Researcher: A tyrosine on one helix marks this site, with heavy-chain residues gathered around it. The target is an Hpt domain-containing protein from Paracoccaceae, and the binder is an antibody Fv.

Target: MRMTGGVRMLPGGIAGALQRAGIGPDDGTLDVMAFETILAEFGPDLLSRVAASFRAEAQGALDALDTAVAARDAVAAGQQCHFIKGSALYLALGRLSGLCERLEGEARSGECPGPDAAASLRAEVIHGLDALIALGLLTDR

Starting binder: VH: EVQLQESGPSLVKPSQTLSLTCSVTGVSIKLKLLNWIRKFPGNKFEYMGYILNPRFIFYNPSLKSRISFTRDTSKNQFYLKLNSVTTEDTATYYCAIHPRGIWGAGTTVTVSS VL: DVVMTQSPVSLPVSLGDQASISCRSSQSLVDSNGDNALHWFLQKPGQSPKLLIYKASIRASGVPDRFSGSGSGTDFTFKISRVEAEDLGVYFCFQTKQDLITFGGGTKLEIK

In silico complex, binder last:
Amino acid sequence: MRMTGGVRMLPGGIAGALQRAGIGPDDGTLDVMAFETILAEFGPDLLSRVAASFRAEAQGALDALDTAVAARDAVAAGQQCHFIKGSALYLALGRLSGLCERLEGEARSGECPGPDAAASLRAEVIHGLDALIALGLLTDR
Amino acid sequence: EVQLQESGPSLVKPSQTLSLTCSVTGVSIKLKLLNWIRKFPGNKFEYMGYILNPRFIFYNPSLKSRISFTRDTSKNQFYLKLNSVTTEDTATYYCAIHPRGIWGAGTTVTVSS
Amino acid sequence: DVVMTQSPVSLPVSLGDQASISCRSSQSLVDSNGDNALHWFLQKPGQSPKLLIYKASIRASGVPDRFSGSGSGTDFTFKISRVEAEDLGVYFCFQTKQDLITFGGGTKLEIK
């Protein structure tokens, strides 16, 4: 049985854990400085529950985004980007939150995200979830 | 300097809704654990819960049917509503920001007819 | 719910004495990082609570070194090595292991 320790117990720290998962510690998937601040403020157990909540809600948000994109509903698309952005910020998923912010801004100006943008955001959610698993905040399922 | 200030009525009648505001200066409430706690007469503290964001809220199960939390990041404020109050809700109410454990000075609310 | 049992309820002291306060939890407070999610604060009348010790043994910023905490798991102790007049008030332990934070009943530190 493999025992999973908290983030503080990771061999090689945060960077080591990300590298073992094939995630560059400097590629922007995780904003490490923001993550360390959030971890210190919330503790590992609360942060794991935040991560689990994000995983549980992300599929629905991505599906709603796809629906909004197909309907060319810029307002609805922007709302989903805003929701995912907020969730990503609490987990220091910097690249994901940055993509969401850009797409939300475009939607607010009347430009509905296209299917390629929605696919990119879905891929970035998967990358973020992989980072959270590597950090021990989520179990691999 | 971070400061929290509770505001709202000091007297509420039974069956009414208690509404309190926590006003925060010196730090943004974004990405913070925003807590409500009350202290009953006799030095008994009760944790009421927290709001992290509108989709991540914890309510004390003993209060869950009557309580709600909201926030307004543009005003840097967060809010408590407690419905259907009774005299047992008479307490000093505090807001707090985790993890520094910074609390307001508290506001005393009496529930009386 | 995690029940926090704090003793004594009242602790009369003379200035310069050592003070010792016990806190016991109904469940282990060790989190997934191996830290004890047990904390201590002081409240004086009309004032906000002031955090003194967090994670069982770490002094908060600006807290004098006469204050200390120890213990692990379910049994914790808070000590003041030499009580000063400004230390009088009510001391509380509380746990943050669970979302439902729970508090000890308090210990009033007062002059004999």

Modeller: Every structure and binding outcome here is computed, not measured. That tyrosine is Y90. Target residues take no prefix, while H: and L: mark the binder's heavy and light chains, each numbered sequentially.

Researcher: Take H:F56L, L:D31E and L:S32T. H:F56 lies against L46, R49, V50 and S53, L:D31 grazes P44 and D45, and L:S32 hydrogen-bonds to G6 and D45. Any binding benefit?

Modeller: None, the set is a predicted liability. No reliable binding pose emerges, so contacts cannot explain why.

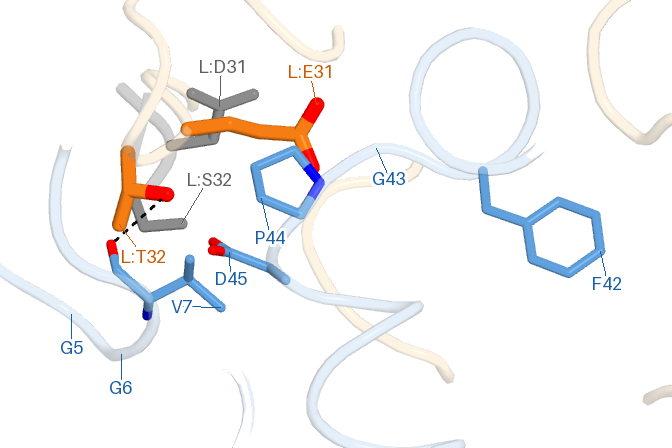
L:S32T and L:D31E near G6, P44 and D45, with old side chains gray, new ones orange and target residues blue. Here and below, any dashes link polar atoms that lie close in one sampled model; the discussion ignores those that don't recur across predictions.

Researcher: H:P99 has no stable contact, while L:N33 touches P44 and bonds to the V7 and R8 backbone. Should H:P99R with L:N33Y be avoided?

Modeller: No, it boosts predicted binding and becomes the parent sequence. H:R99 meets F42 and L46. L:Y33 nestles against L10, L39 and P44 and hydrogen-bonds to the L135 backbone. Added nonpolar contact probably outweighs lost polar links, including L:D35's salt bridge to R8.

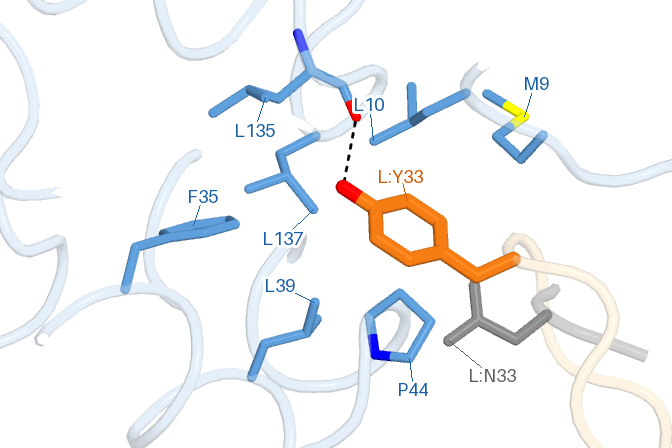
L:N33Y beside L10, L39, P44 and L135.

Researcher: H:H98 touches E41, L:Y33 holds that nonpolar patch, and L:D99 forms a salt bridge with R49. Do H:H98K, L:Y33F and L:D99N reduce binding?

Modeller: Yes, sharply in the prediction. H:K98 still touches E41, but L:F33 loses L10 and the L135 bond, and neutral L:N99 merely rests against R49. Either loss could matter.

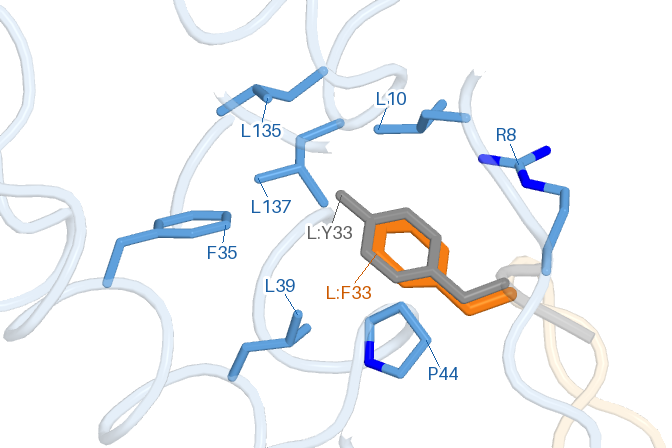
L:Y33F near L10, L39, P44 and L135.

Researcher: H:Y50 touches L46, H:F56 spans L46 to S53, and L:D99 pairs with R49. Does the H:Y50A, H:F56W, L:D99L variant enhance binding?

Modeller: No, modelled binding falls. H:A50 loses contact, H:W56 keeps only L46 and V50, and L:L99 touches L46 and R49 without a charge to pair. The blame cannot be divided.

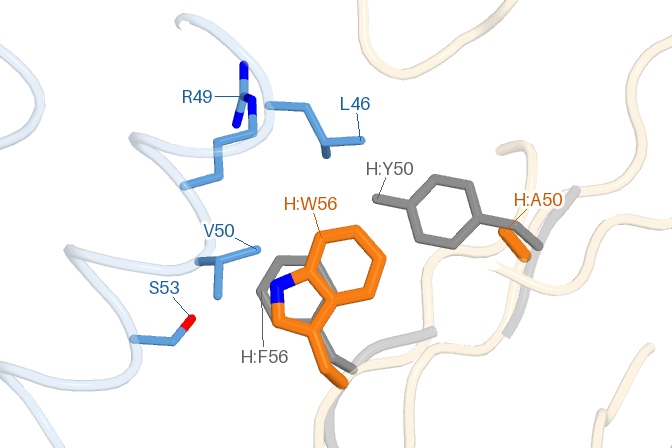
H:F56W and H:Y50A by L46, R49, V50 and S53.

Researcher: L:D31 rests on P44 and L:G34 brushes M3. Are L:D31T and L:G34S bad news?

Modeller: Yes, predicted binding suffers. L:T31 adds D45 and L:S34 reaches R8, but H:Y50 leaves L46, perhaps reflecting a shifted fit.

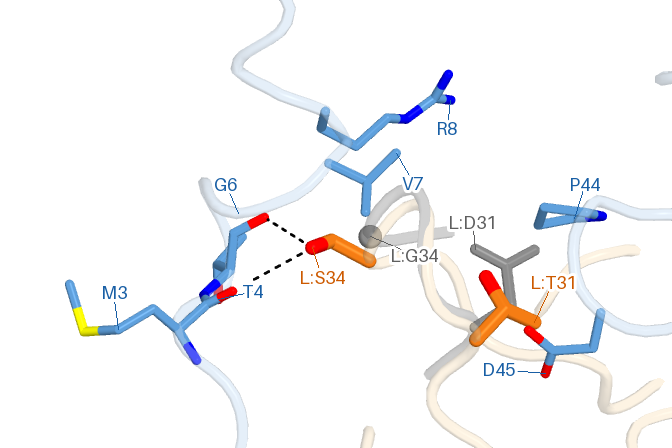
L:D31T and L:G34S near R8, P44 and D45.

Researcher: L:G34 only skims M3, and L:S57 has no lasting contact. How do L:G34I and L:S57V alter the interaction?

Modeller: They leave it about the same in the prediction, so the parent sequence stays. L:I34 grazes P44, L:V57 remains out of contact, and gains and losses elsewhere seem to cancel.

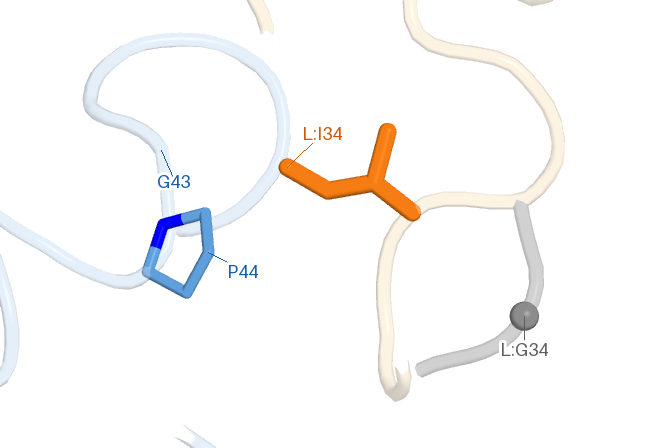
L:G34I near G43 and P44, with the old binder laid onto the new pose.

Researcher: H:L31 touches L89 and Y90, L:S32 bonds to D45, and L:Y33 sits among L10, L39 and P44. Any benefit from H:L31W, L:S32V and L:Y33W?

Modeller: None, they are a severe predicted liability, with no trustworthy pose. Bulky tryptophans or the lost hydroxyls could be responsible, but that is conjecture.

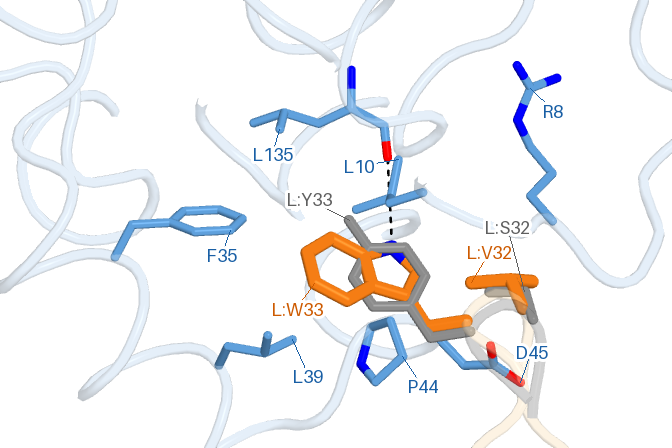
L:Y33W and L:S32V near L10, L39, P44 and D45.

Researcher: H:N53 touches Y90, H:R55 touches F83, and L:D99 pairs with R49. Should H:N53Q, H:R55P and L:D99N be avoided?

Modeller: As a set, yes: computed binding drops steeply. H:Q53 hydrogen-bonds to Y90 and H:P55 keeps F83, but the R49 salt bridge goes, as does L:K97's with D45. H:F56 also leaves L46 and R49, possibly because proline constrains its loop.

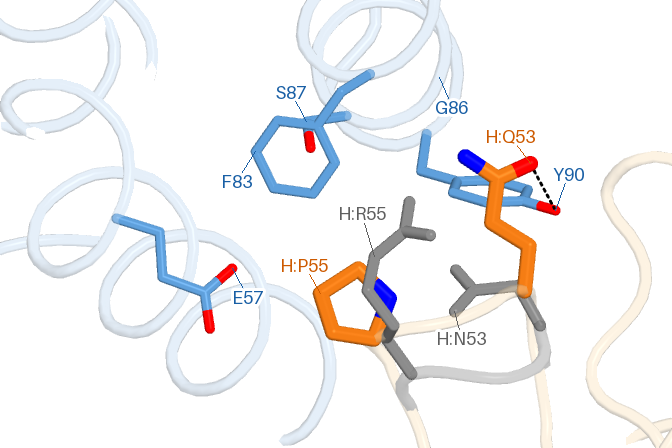
H:R55P and H:N53Q near F83 and Y90.

Researcher: H:N53 lies against Y90 in CDR-H2. Does H:N53K alone reduce binding?

Modeller: No, it increases predicted binding and joins the parent sequence. Lysine keeps the Y90 contact and forms a salt bridge with E57, so its length and positive charge likely explain the gain, even though H:R55 leaves F83.

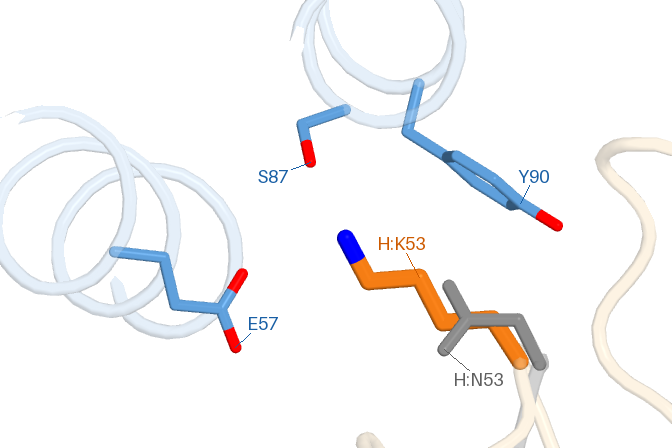
H:N53K beside E57 and Y90.

Researcher: H:L33, in CDR-H1, touches L46. Does H:L33F enhance binding?

Modeller: No, it lowers predicted binding. The ring meets both F42 and L46, but L:Y33 loses a contact with L137. The extra bulk may nudge the binder out of place.

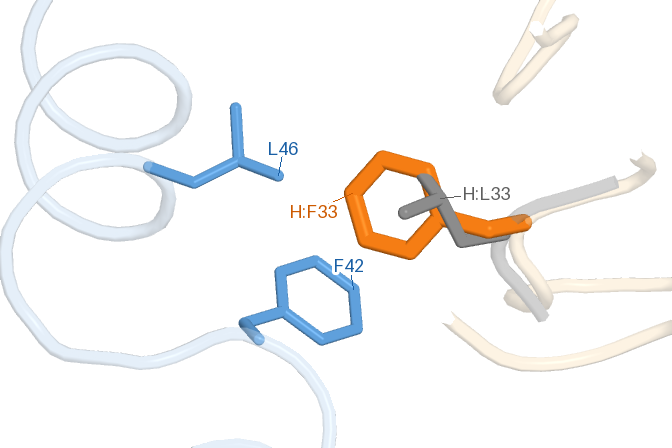
H:L33F against F42 and L46.

Researcher: H:K32 just brushes E41. Is H:K32R bad news?

Modeller: No, it is neutral in the prediction and is not kept. Arginine has the same charge and the same glancing contact.

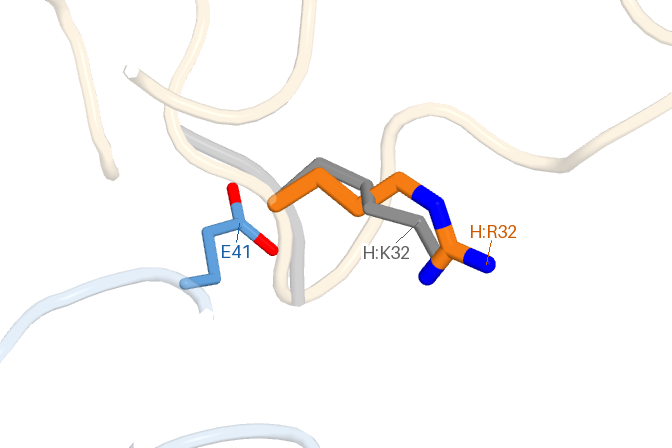
H:K32R near E41.

Researcher: H:K32 skims E41, H:L33 touches L46, and L:Y33 covers its patch, including L137. What do H:K32F, H:L33R and L:Y33H do to the interaction?

Modeller: It is predicted to be greatly diminished. H:F32 leans on E41, H:R33 only grazes E41, F42 and L46, and L:H33 keeps just L39 and P44. Polar residues probably suit these greasy surfaces poorly.

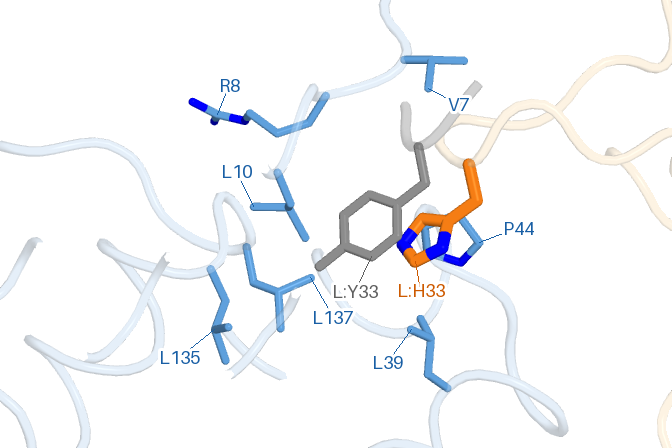
L:Y33H near L10, L39, P44 and L135.

Researcher: H:L31 lies against L89 and Y90. Any benefit from H:L31G?

Modeller: No predicted benefit and no harm, so the parent sequence stands. Glycine hardly reaches either residue, while H:R100 gains contact with A40. The leucine appears dispensable.

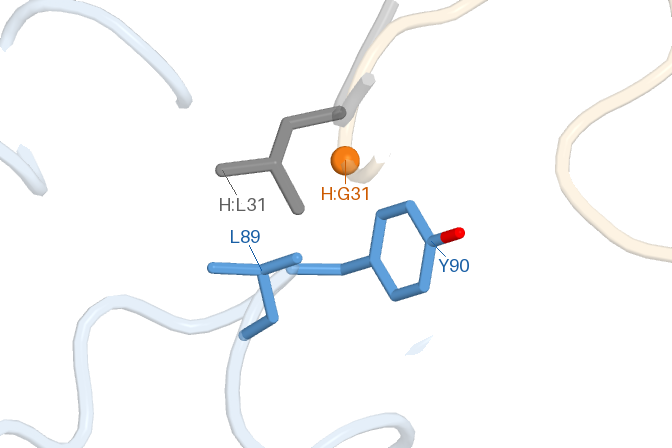
H:L31G beside L89 and Y90.

Researcher: L:Y33 touches L10, L39, P44 and L137 and bonds to the L135 backbone. Should L:Y33L be avoided?

Modeller: Yes, modelled binding drops. Leucine retains only L39 and P44, and L:S32 loses a backbone bond to D45. Being nonpolar seems insufficient without tyrosine's reach and hydroxyl.

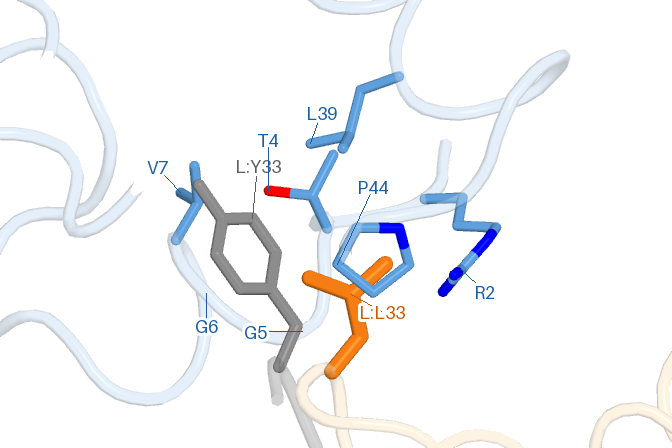
L:Y33L near L39 and P44.

Researcher: H:L31 touches L89 and Y90, H:L52 touches F42 and Y90, and H:H98 hydrogen-bonds to E41. Do H:L31G, H:L52I and H:H98L reduce binding?

Modeller: No, predicted binding rises, giving a new parent sequence. The H:G31 backbone bonds to Y90, H:I52 adds L46, and H:L98 leaves E41, which now bonds to the H:L33 backbone. The heavy chain may seat more closely. H:L31G alone is neutral, so the gain likely needs one or both of the other mutations.

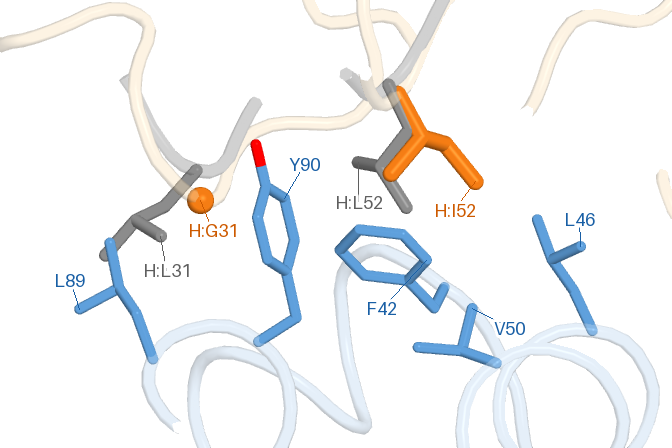
H:L52I and H:L31G near F42, L46 and Y90.

Researcher: H:G31 bonds to Y90 through its backbone, and L:S32 bonds to D45. Does H:G31Y with L:S32Q enhance binding?

Modeller: No, predicted binding is essentially unaltered, and neither is kept. H:Y31 trades the backbone bond for contact with L89 and Y90. L:Q32 keeps a backbone bond to D45 and adds bonds to P44 and S48. These exchanges apparently balance.

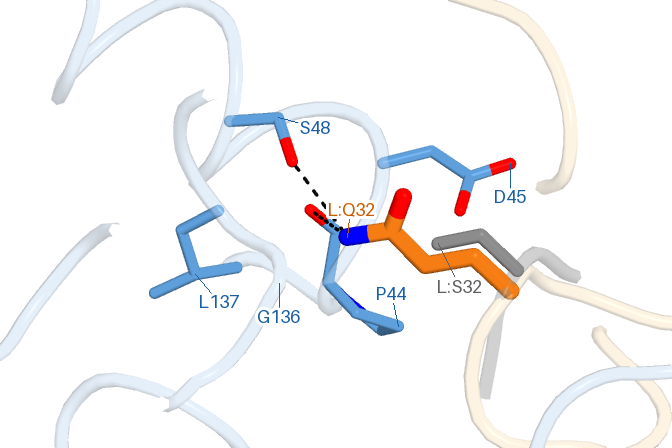
L:S32Q near P44, D45 and S48.

Researcher: Which design comes out best?

Modeller: The one carrying H:L31G, H:L52I, H:N53K, H:H98L, H:P99R and L:N33Y. It is predicted to bind far better than the starting binder, with a confidently modelled interface.

Final binder: VH: EVQLQESGPSLVKPSQTLSLTCSVTGVSIKGKLLNWIRKFPGNKFEYMGYIIKPRFIFYNPSLKSRISFTRDTSKNQFYLKLNSVTTEDTATYYCAILRRGIWGAGTTVTVSS VL: DVVMTQSPVSLPVSLGDQASISCRSSQSLVDSYGDNALHWFLQKPGQSPKLLIYKASIRASGVPDRFSGSGSGTDFTFKISRVEAEDLGVYFCFQTKQDLITFGGGTKLEIK

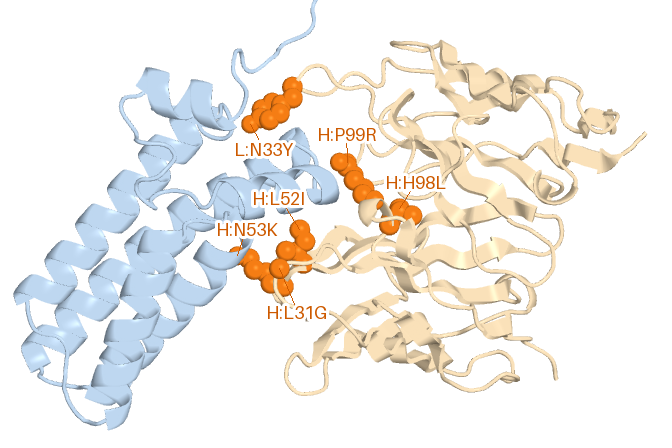
The whole final complex, with the target pale blue, the binder pale orange and side chains that differ from the start as orange spheres.

Researcher: What does this target want from a binder?

Modeller: The predictions favor nonpolar contact bordered by complementary charges. F42, L46 and V50 are covered by aliphatic H:L33 and H:I52 and aromatic H:Y50 and H:F56. The L10, L39 and P44 patch favors tyrosine at L:33, which can also bond to the L135 backbone. Y90 takes hydrogen bonds from H:R71 and the backbones of H:G31 and H:I52, with no need for a large side chain at H:31.

Positive H:K53, H:R100 and L:K97 pair with E57, E41 and D45, and negative L:D99 pairs with R49. H:R99 bonds to the E41 and F42 backbone, and polar L:S32 to D45.

The predictions argue against leucine at L:33 and phenylalanine at H:33. Other replacements of L:Y33, and any of H:F56 or L:D99, also look risky, though that evidence comes only from combined mutations.